The target is large ribosomal subunit protein eL24.

Target sequence: MEKRKCSFCGVAIEQGTGKLYARKDGTVFYFCSSKCQRNLNLGRIPRKVRWTEAGRKARGKAAK

Starting antibody Fv, with the heavy and light chains each numbered sequentially: VH: EVKLVESGGGLVKPGGSLKLSCAASGFSVSDYFMSWVRQTADKRLEWVASIGMFGALYYSGSVKGRFTISRDIARNILYLQMSSLRSEDTAMYYCARHADLLGYIEHWGQGTLVTVSS VL: DVVVTQTPLSLPVSLGDQASISCRSSEVDEDSDEFSDVEWYLQKPGQSPKLLIYKSSDRFPGVPDRFSGSGSGTDFTLKISRVEAEDLGVYYCFDALDGSYKFGGGTKLEIK

A model of the two together, with the target as the first chain:
Amino acid sequence: MEKRKCSFCGVAIEQGTGKLYARKDGTVFYFCSSKCQRNLNLGRIPRKVRWTEAGRKARGKAAK
Amino acid sequence: EVKLVESGGGLVKPGGSLKLSCAASGFSVSDYFMSWVRQTADKRLEWVASIGMFGALYYSGSVKGRFTISRDIARNILYLQMSSLRSEDTAMYYCARHADLLGYIEHWGQGTLVTVSS
Amino acid sequence: DVVVTQTPLSLPVSLGDQASISCRSSEVDEDSDEFSDVEWYLQKPGQSPKLLIYKSSDRFPGVPDRFSGSGSGTDFTLKISRVEAEDLGVYYCFDALDGSYKFGGGTKLEIK
């Protein structure tokens, strides 16, 4: 099984850890922790959150 | 073919109650972050309430304690129960589906008009 | 709480003119773990709003390239390089920060 990244923060999820959520349409979300699941449920956008991989890329891309 | 159809608007006196419905098709209401957004006569848009994929509820300060967002997953309907209505609640009420992880509102309904007047 | 300020409120133009609309999203608290970027919506008369720009600068599929968005930090701009009749309506910027979702007050683009 290929390593999966957290759908919210982008960190790699170690095998045997984390949470999986499947939508009815077959889309799958992976969460490294309950924190990331709660943030997604809050409607927070990963690219706008400073501590996520997407957020760091968005701020670093703008600086470059 | 995502479609959102609001209904249940109408004329109501101050202090009254009204329940809005948003019938959704082309997706499950339990799969997306969804919101109610209202537009007043001066064309201002105001976010009202949201419900997350796992059922978390969020309200703007102007409606907290008076409005309740909910959904019926089996019928695929989003609701807004409005109580203690005030004249400033007069608006066109839109149902909205957000794009996941991108945050923007991807789909808007056509709206249902709520008028709060003596 | 986020405050989103949009200027101008009314923007009369001739067809073919360039139009520019400004959006300022409120200062982010130093304790906040979020930063601003905005969406731009257009509401044509009698219609629901439709998305034009997301991530401050990305055009939504089907949006003509005469629309461009820019900005960072707290200041954002939407430009229309050559206004057409189909571009008339009310433009809104939108920001979601700190559990709050806010629209700008709107800019009515109209023929003078």
């Amino acid at each position: 099984m290929e390593k999966r990244k957290c759908s919210f923060c982008g960190v790699a999820i170690e095998q045997g850890t984390g949470k999986l959520y499947a939508r009815k349409d077959g889309t799958v979300f992976y969460f490294c922790s309950s924190k990331c699941q709660r943030n997604l449920n809050l409607g927070r956008i990963p690219r706008k959150v400073r501590w996520t991989e997407a957020g760091r890329k968005a701020r670093g891309k703008a600086a470059k | 073919e995502v479609k959102l159809v609001e209904s249940g608007g109408g004329l109501v006196k101050p202090g009254g109650s009204l329940k809005l419905s948003c019938a959704a098709s082309g997706f499950s209401v339990s799969d997306y972050f969804m919101s109610w957004v209202r537009q007043t006569a001066d064309k201002r848009l105001e976010w009202v309430a949201s419900i997350g994929m796992f059922g978390a509820l969020y309200y703007s300060g102007s409606v907290k304690g008076r409005f309740t967002i909910s959904r019926d997953i089996a019928r695929n309907i989003l609701y807004l129960q409005m109580s203690s209505l005030r004249s400033e609640d007069t608006a066109m009420y839109y149902c909205a589906r957000h794009a996941d992880l991108l945050g923007y509102i991807e789909h808007w309904g056509q709206g249902t008009l709520v008028t709060v007047s003596s | 709480d986020v405050v989103v300020t949009q200027t101008p409120l009314s923007l009369p133009v001739s067809l073919g003119d360039q139009a520019s609309i400004s959006c300022r999203s409120s200062e982010v608290d130093e304790d906040s773990d979020e930063f601003s970027d905005v969406e731009w919506y257009l509401q044509k008369p009698g219609q629901s709003p439709k998305l034009l720009i997301y991530k401050s600068s990305d055009r939504f599929p089907g949006v003509p390239d005469r629309f461009s968005g820019s900005g960072s930090g707290t200041d954002f701009t939407l430009k229309i390089s050559r206004v057409e009749a189909e571009d008339l309506g009310v433009y809104y910027c939108f920001d979601a920060l700190d559990g709050s979702y806010k629209f700008g007050g709107g800019t009515k683009l109209e023929i003078k």

All structures and binding outcomes here are computed predictions, not laboratory measurements.

What do heavy-chain Phe54→Pro + light-chain Asp95→Gly do to binding?

Prediction: Computed binding goes down, and the starting design remains the running best. Phe54 lies against target Tyr21, Phe31, Gln37 and Asn41, while Asp95 forms a salt bridge with target Lys48. The mutant cannot be placed reliably, so its contacts are unknown. Losing either the ring or the charge could be responsible.

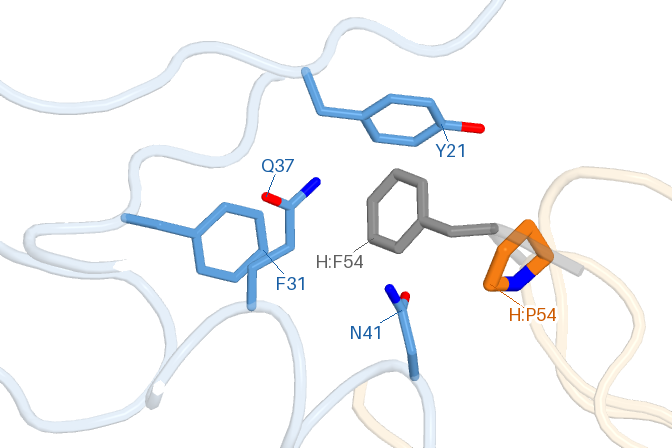
Heavy-chain Phe54→Pro, with the old side chain in gray, the new one in orange, and target Tyr21, Phe31, Gln37 and Asn41 in blue. Only one of the repeated predictions is pictured each time, with dashes for its possible hydrogen bonds; the description keeps to bonds found in a majority of the models.

How does heavy-chain Ser28→Thr + Asp31→Glu, in CDR-H1, fare?

Prediction: Predicted binding is far stronger, and this mutant becomes the running best. Like aspartate, Glu31 rests against target Arg23 and hydrogen-bonds to the Lys24 backbone, but its charge is no longer close to target Asp25. Position 28 only grazes Lys24 either way. Heavy-chain Gly55 and Ala56 also gain backbone hydrogen bonds to target Asn41. Relief of repulsion is a plausible cause, though neither change is tested alone.

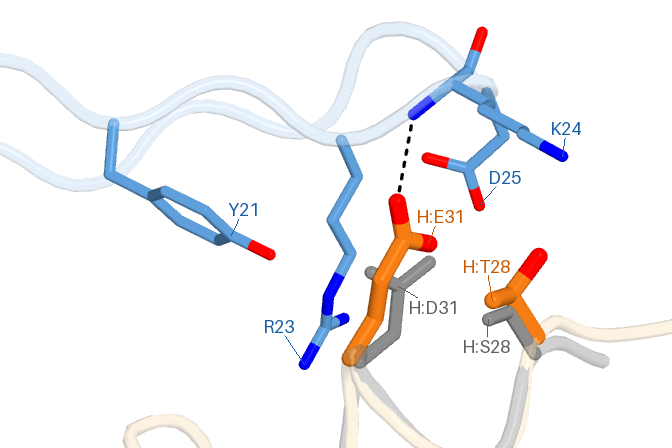
Heavy-chain Ser28→Thr + Asp31→Glu with target Tyr21, Arg23, Lys24 and Asp25.

What follows from heavy-chain Leu101→Tyr in CDR-H3?

Prediction: The mutant is predicted to bind much worse and is dropped. Leucine touches target Phe29 and Pro46; tyrosine keeps these and also reaches Ser7 and Leu40. The contacts do not explain the loss, although a bulky ring with a polar tip may fit this largely nonpolar patch poorly.

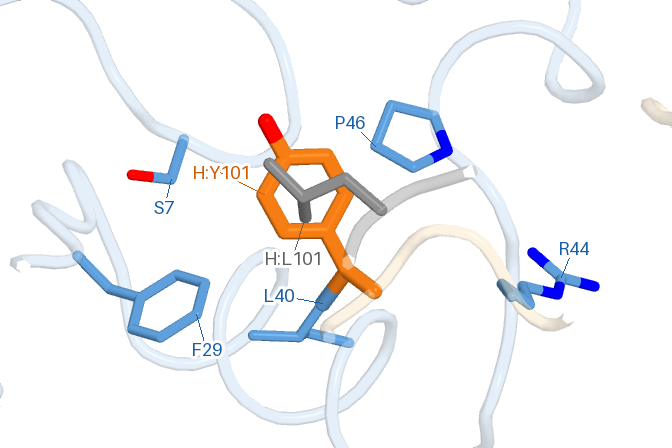
Heavy-chain Leu101→Tyr with target Ser7, Phe29, Leu40 and Pro46.

What happens with heavy-chain Glu31→Met + Tyr58→Phe?

Prediction: Predicted affinity decreases sharply, so neither change is kept. Met31 still lies against target Arg23 but loses the hydrogen bonds to Arg23 and the Lys24 backbone. In CDR-H2, Phe58 touches target Leu42 and Gly43 but lacks tyrosine's hydroxyl for bonding to the Leu42 backbone. Both changes remove polar contacts, and either could carry the cost.

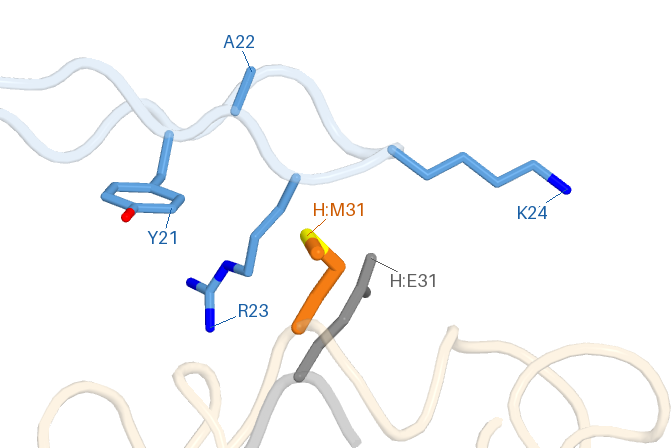
Heavy-chain Glu31→Met with target Tyr21, Ala22, Arg23 and Lys24.

How does light-chain Tyr101→Arg, in CDR-L3, compare?

Prediction: Computed binding goes up, and Arg101 joins the running best. Tyrosine only brushes target Leu42 and Gly43, whereas arginine hydrogen-bonds to the Gly43 backbone. Heavy-chain Met53 also gains a backbone hydrogen bond to target Asn41. A long hydrogen-bond donor probably suits the carbonyls exposed where this target helix ends.

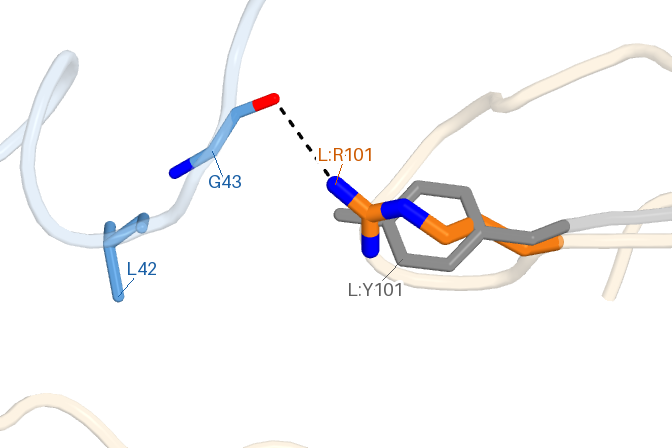
Light-chain Tyr101→Arg with target Leu42 and Gly43.

What is the effect of heavy-chain Asp100→Glu in CDR-H3?

Prediction: The change is predicted to be strongly deleterious, and Asp100 stays. Both acids form a salt bridge with target Arg23 and touch Phe29, and glutamate also leans against Arg23. No lost contact accounts for the result. Perhaps the longer side chain makes the same bridge only under strain.

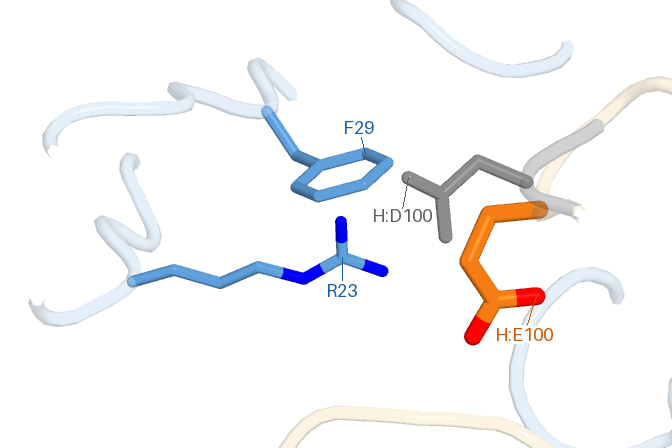
Heavy-chain Asp100→Glu with target Arg23 and Phe29.

What does heavy-chain Ala56→Met do in CDR-H2?

Prediction: Predicted binding is far weaker, so the running best keeps alanine. Ala56 sits against target Asn41 and hydrogen-bonds to it through its own backbone. Methionine retains the contact but loses the bond, suggesting that its bulk shifts a closely fitted loop.

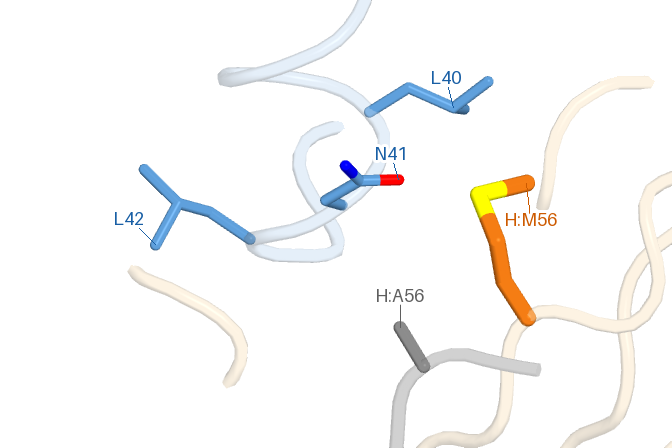
Heavy-chain Ala56→Met with target Leu40, Asn41 and Leu42.

How does binding respond to heavy-chain Glu31→Gln?

Prediction: Predicted affinity decreases, and Glu31 is retained. Glutamine preserves the contacts with target Arg23 but loses the hydrogen bond to the Lys24 backbone. Heavy-chain Tyr32 also switches its hydrogen bond from target Arg23 to Asp25. Since glutamine and glutamate are similar in size, the charged carboxylate appears to matter beside these basic residues.

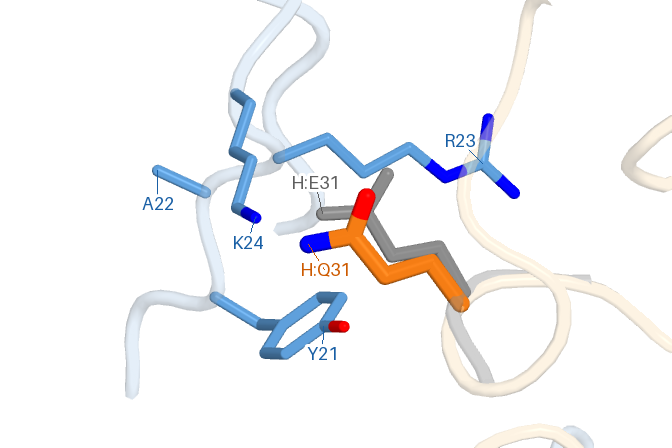
Heavy-chain Glu31→Gln with target Tyr21, Ala22, Arg23 and Lys24.

What comes of heavy-chain Tyr58→Gln?

Prediction: This mutant is predicted to bind better and becomes the running best. Tyr58 by now touches target Leu42 without a hydrogen bond; glutamine keeps the contact and bonds to its backbone. Light-chain Arg101 moves its hydrogen bond from target Gly43 to the Leu42 backbone too. Better pairing with this helix end may outweigh the lost salt bridge between light-chain Glu39 and target Arg47.

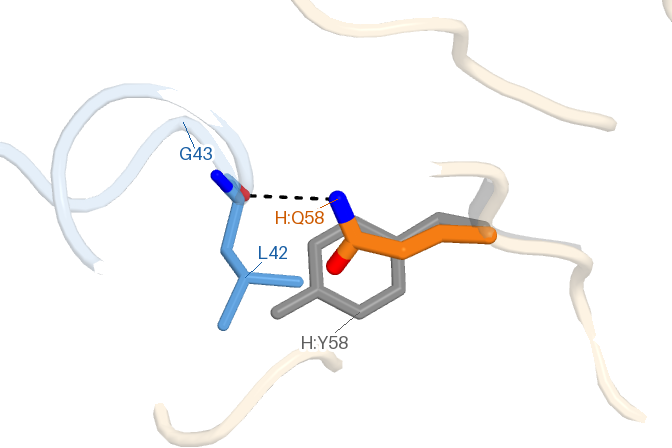
Heavy-chain Tyr58→Gln with target Leu42 and Gly43.

How does light-chain Asp37→Glu, in CDR-L1, turn out?

Prediction: The change is predicted to be neutral and is not carried forward. Either acid forms a salt bridge with target Arg47 and meets Lys48, with a hydrogen bond from the binder's backbone. Light-chain Phe35 loses touch with target Ala58, but the site seems to accommodate either length.

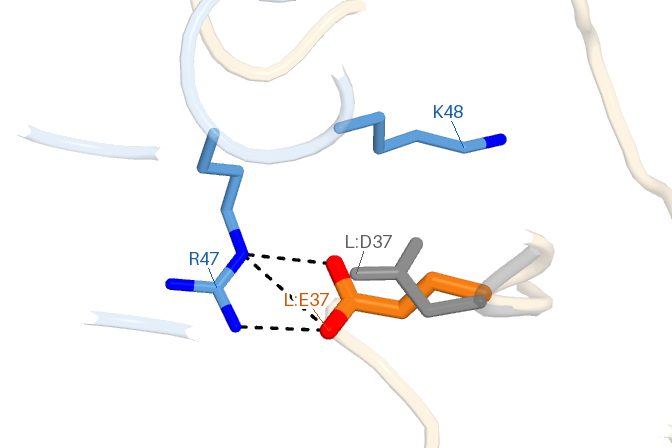
Light-chain Asp37→Glu with target Arg47 and Lys48.

What about light-chain Ser32→Asn in the same loop?

Prediction: Computed binding is about the same, and Ser32 stays. Both residues merely skim target Arg50, so this position probably contributes little with either side chain.

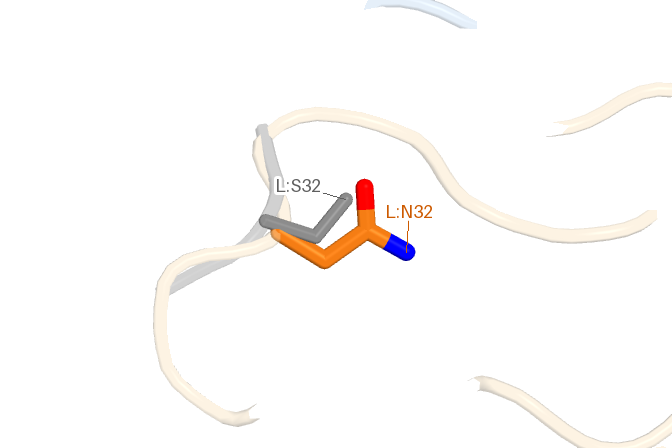
Light-chain Ser32→Asn, with no target residue near enough to be drawn.

What happens with heavy-chain Leu102→Asp in CDR-H3?

Prediction: Predicted affinity holds steady, leaving the running best as it is. Position 102 keeps its backbone hydrogen bond to target Arg47, and aspartate adds a salt bridge to that arginine. Meanwhile, heavy-chain Leu101 loses contact with target Phe29. That loss, or the cost of stripping water from a charge, may cancel the gain.

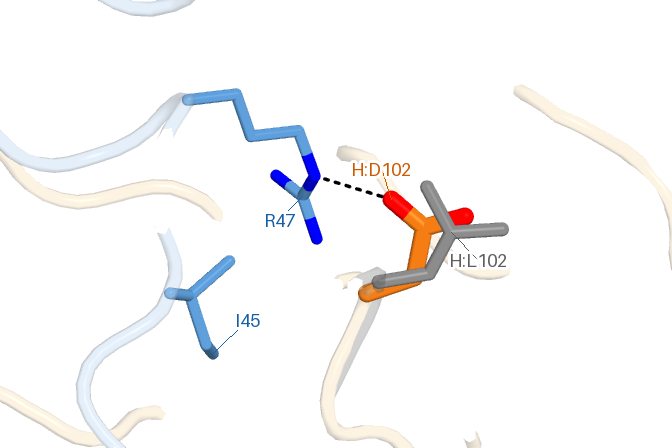
Heavy-chain Leu102→Asp with target Ile45 and Arg47.

How does heavy-chain Glu31→Asn + Gly103→Arg fare?

Prediction: Computed binding goes down steeply, and both changes are discarded. Asn31 hydrogen-bonds to target Tyr21 in place of the Lys24 backbone. In CDR-H3, Gly103 scarcely reaches target Ile45, whereas arginine lies against it and bonds to the Leu40 backbone. Among other shifts, heavy-chain Tyr32 loses its bond to target Arg23, and heavy-chain Met53 and Leu101 part from target Leu40 and Pro46, respectively. The missing acid, the added bulk or both may be responsible.

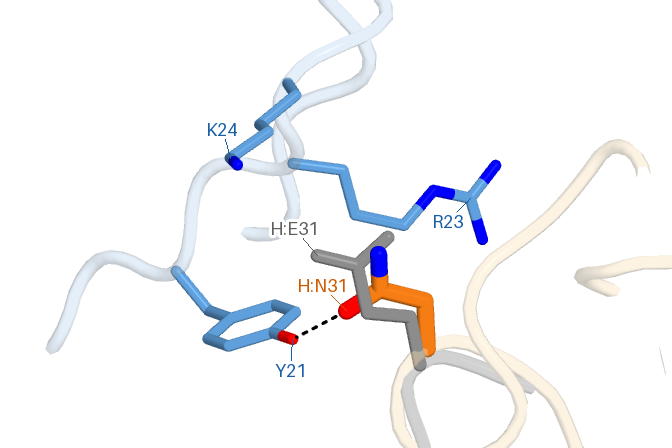
Heavy-chain Glu31→Asn with target Tyr21, Arg23 and Lys24.

What does light-chain Phe35→Tyr do in CDR-L1?

Prediction: The mutant is predicted to bind about equally well, and Phe35 remains. Tyrosine still lies among target Lys48, Arg50 and Arg59 and keeps the backbone-to-backbone hydrogen bond with Lys48. It gives up contact with target Arg47 and Ala58, apparently at little cost.

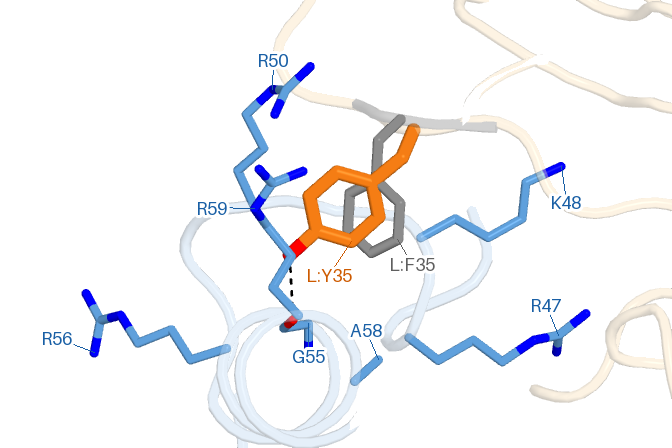
Light-chain Phe35→Tyr with target Arg47, Lys48, Arg50, Ala58 and Arg59.

What is the effect of heavy-chain Met53→Ile in CDR-H2?

Prediction: Predicted binding is essentially unchanged, so Met53 stays. Methionine reaches target Tyr21, Phe29 and Leu40. The shorter, branched isoleucine touches only Tyr21 of these, but preserves its backbone hydrogen bond to target Asn41. Methionine's extra reach seems dispensable.

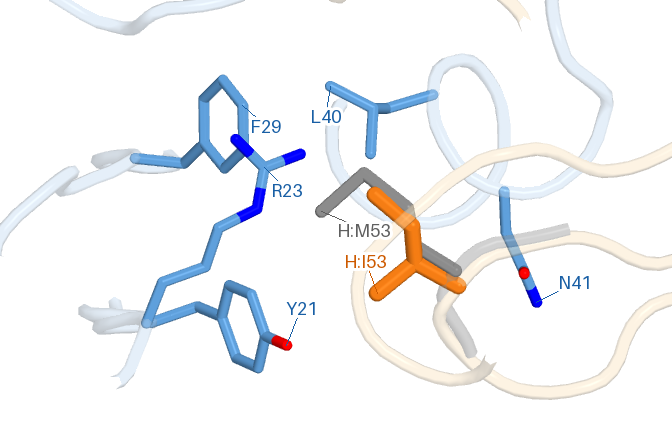
Heavy-chain Met53→Ile with target Tyr21, Phe29, Leu40 and Asn41.

How does light-chain Glu34→His, in CDR-L1, compare?

Prediction: This change is predicted to be neutral and is set aside. Histidine stays against target Lys48 and Val49 but loses the salt bridge to Arg44 and the hydrogen bond to Arg50. Light-chain Asp33 also loses its bonds to target Arg44 and Trp51. New salt bridges from light-chain Asp37 to target Lys48 and from light-chain Glu39 to target Arg47 may compensate.

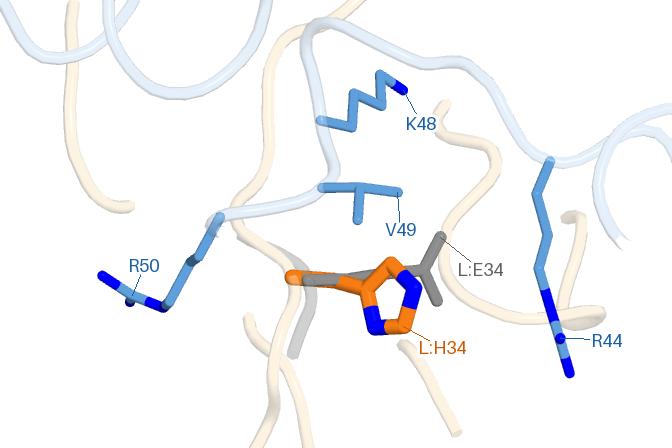
Light-chain Glu34→His with target Arg44, Lys48, Val49 and Arg50.

What follows from heavy-chain Leu101→Ile?

Prediction: Computed binding stays about level, and leucine is retained. Isoleucine keeps contact with target Pro46 and trades Phe29 for Ser7. Taken with the tyrosine mutant, this suggests that a moderately sized aliphatic side chain matters more than exactly which neighbours it touches.

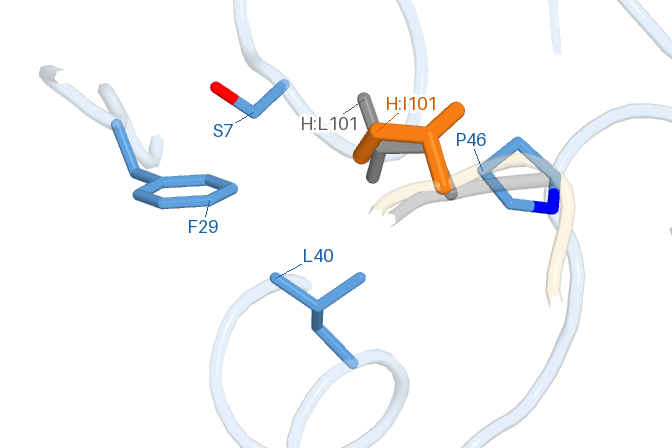
Heavy-chain Leu101→Ile with target Ser7, Phe29, Leu40 and Pro46.

The overall best design carries heavy-chain Ser28→Thr + Asp31→Glu + Tyr58→Gln and light-chain Tyr101→Arg. Its predicted binding is far stronger than that of the starting design, and its interface is modelled with confidence.

Final sequence: VH: EVKLVESGGGLVKPGGSLKLSCAASGFTVSEYFMSWVRQTADKRLEWVASIGMFGALQYSGSVKGRFTISRDIARNILYLQMSSLRSEDTAMYYCARHADLLGYIEHWGQGTLVTVSS VL: DVVVTQTPLSLPVSLGDQASISCRSSEVDEDSDEFSDVEWYLQKPGQSPKLLIYKSSDRFPGVPDRFSGSGSGTDFTLKISRVEAEDLGVYYCFDALDGSRKFGGGTKLEIK

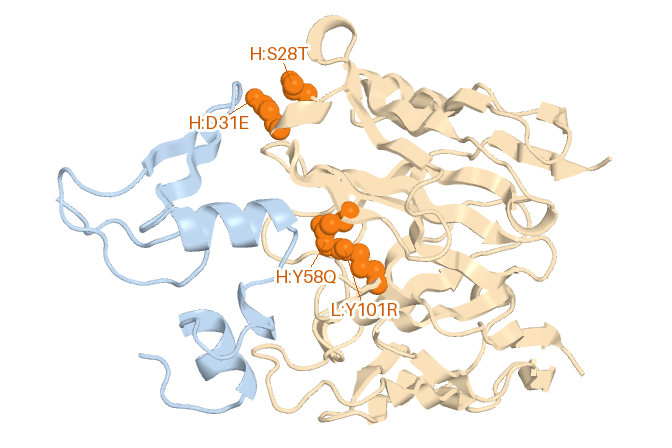
The whole final complex, with the target in pale blue, the binder in pale orange, and side chains that differ from the start as orange spheres.

Around target Arg23 and Lys24, the predictions favor acids of particular lengths: glutamate at heavy-chain 31 and aspartate at heavy-chain 100. At the helix end formed by target Leu42 and Gly43, they favor flexible side chains that donate hydrogen bonds to the backbone, namely glutamine at heavy-chain 58 and arginine at light-chain 101.

The patch around target Tyr21, Phe29, Asn41 and Pro46 appears to want closely fitted nonpolar residues. On the heavy chain, that means methionine or isoleucine at 53, a small residue at 56, leucine or isoleucine at 101, and probably the ring at 54, which is never changed alone. The basic stretch from target Arg44 to Arg50 is met by light-chain acids at 33, 34, 37 and 95 and an aromatic ring at 35, with some latitude at 34, 35 and 37.

The predictions argue against removing the charge at heavy-chain 31, lengthening the acid at heavy-chain 100, or adding bulk at heavy-chain 56 or 101. An extra contact or salt bridge does not by itself raise predicted affinity, so each change is best judged together with what its neighbours gain and lose.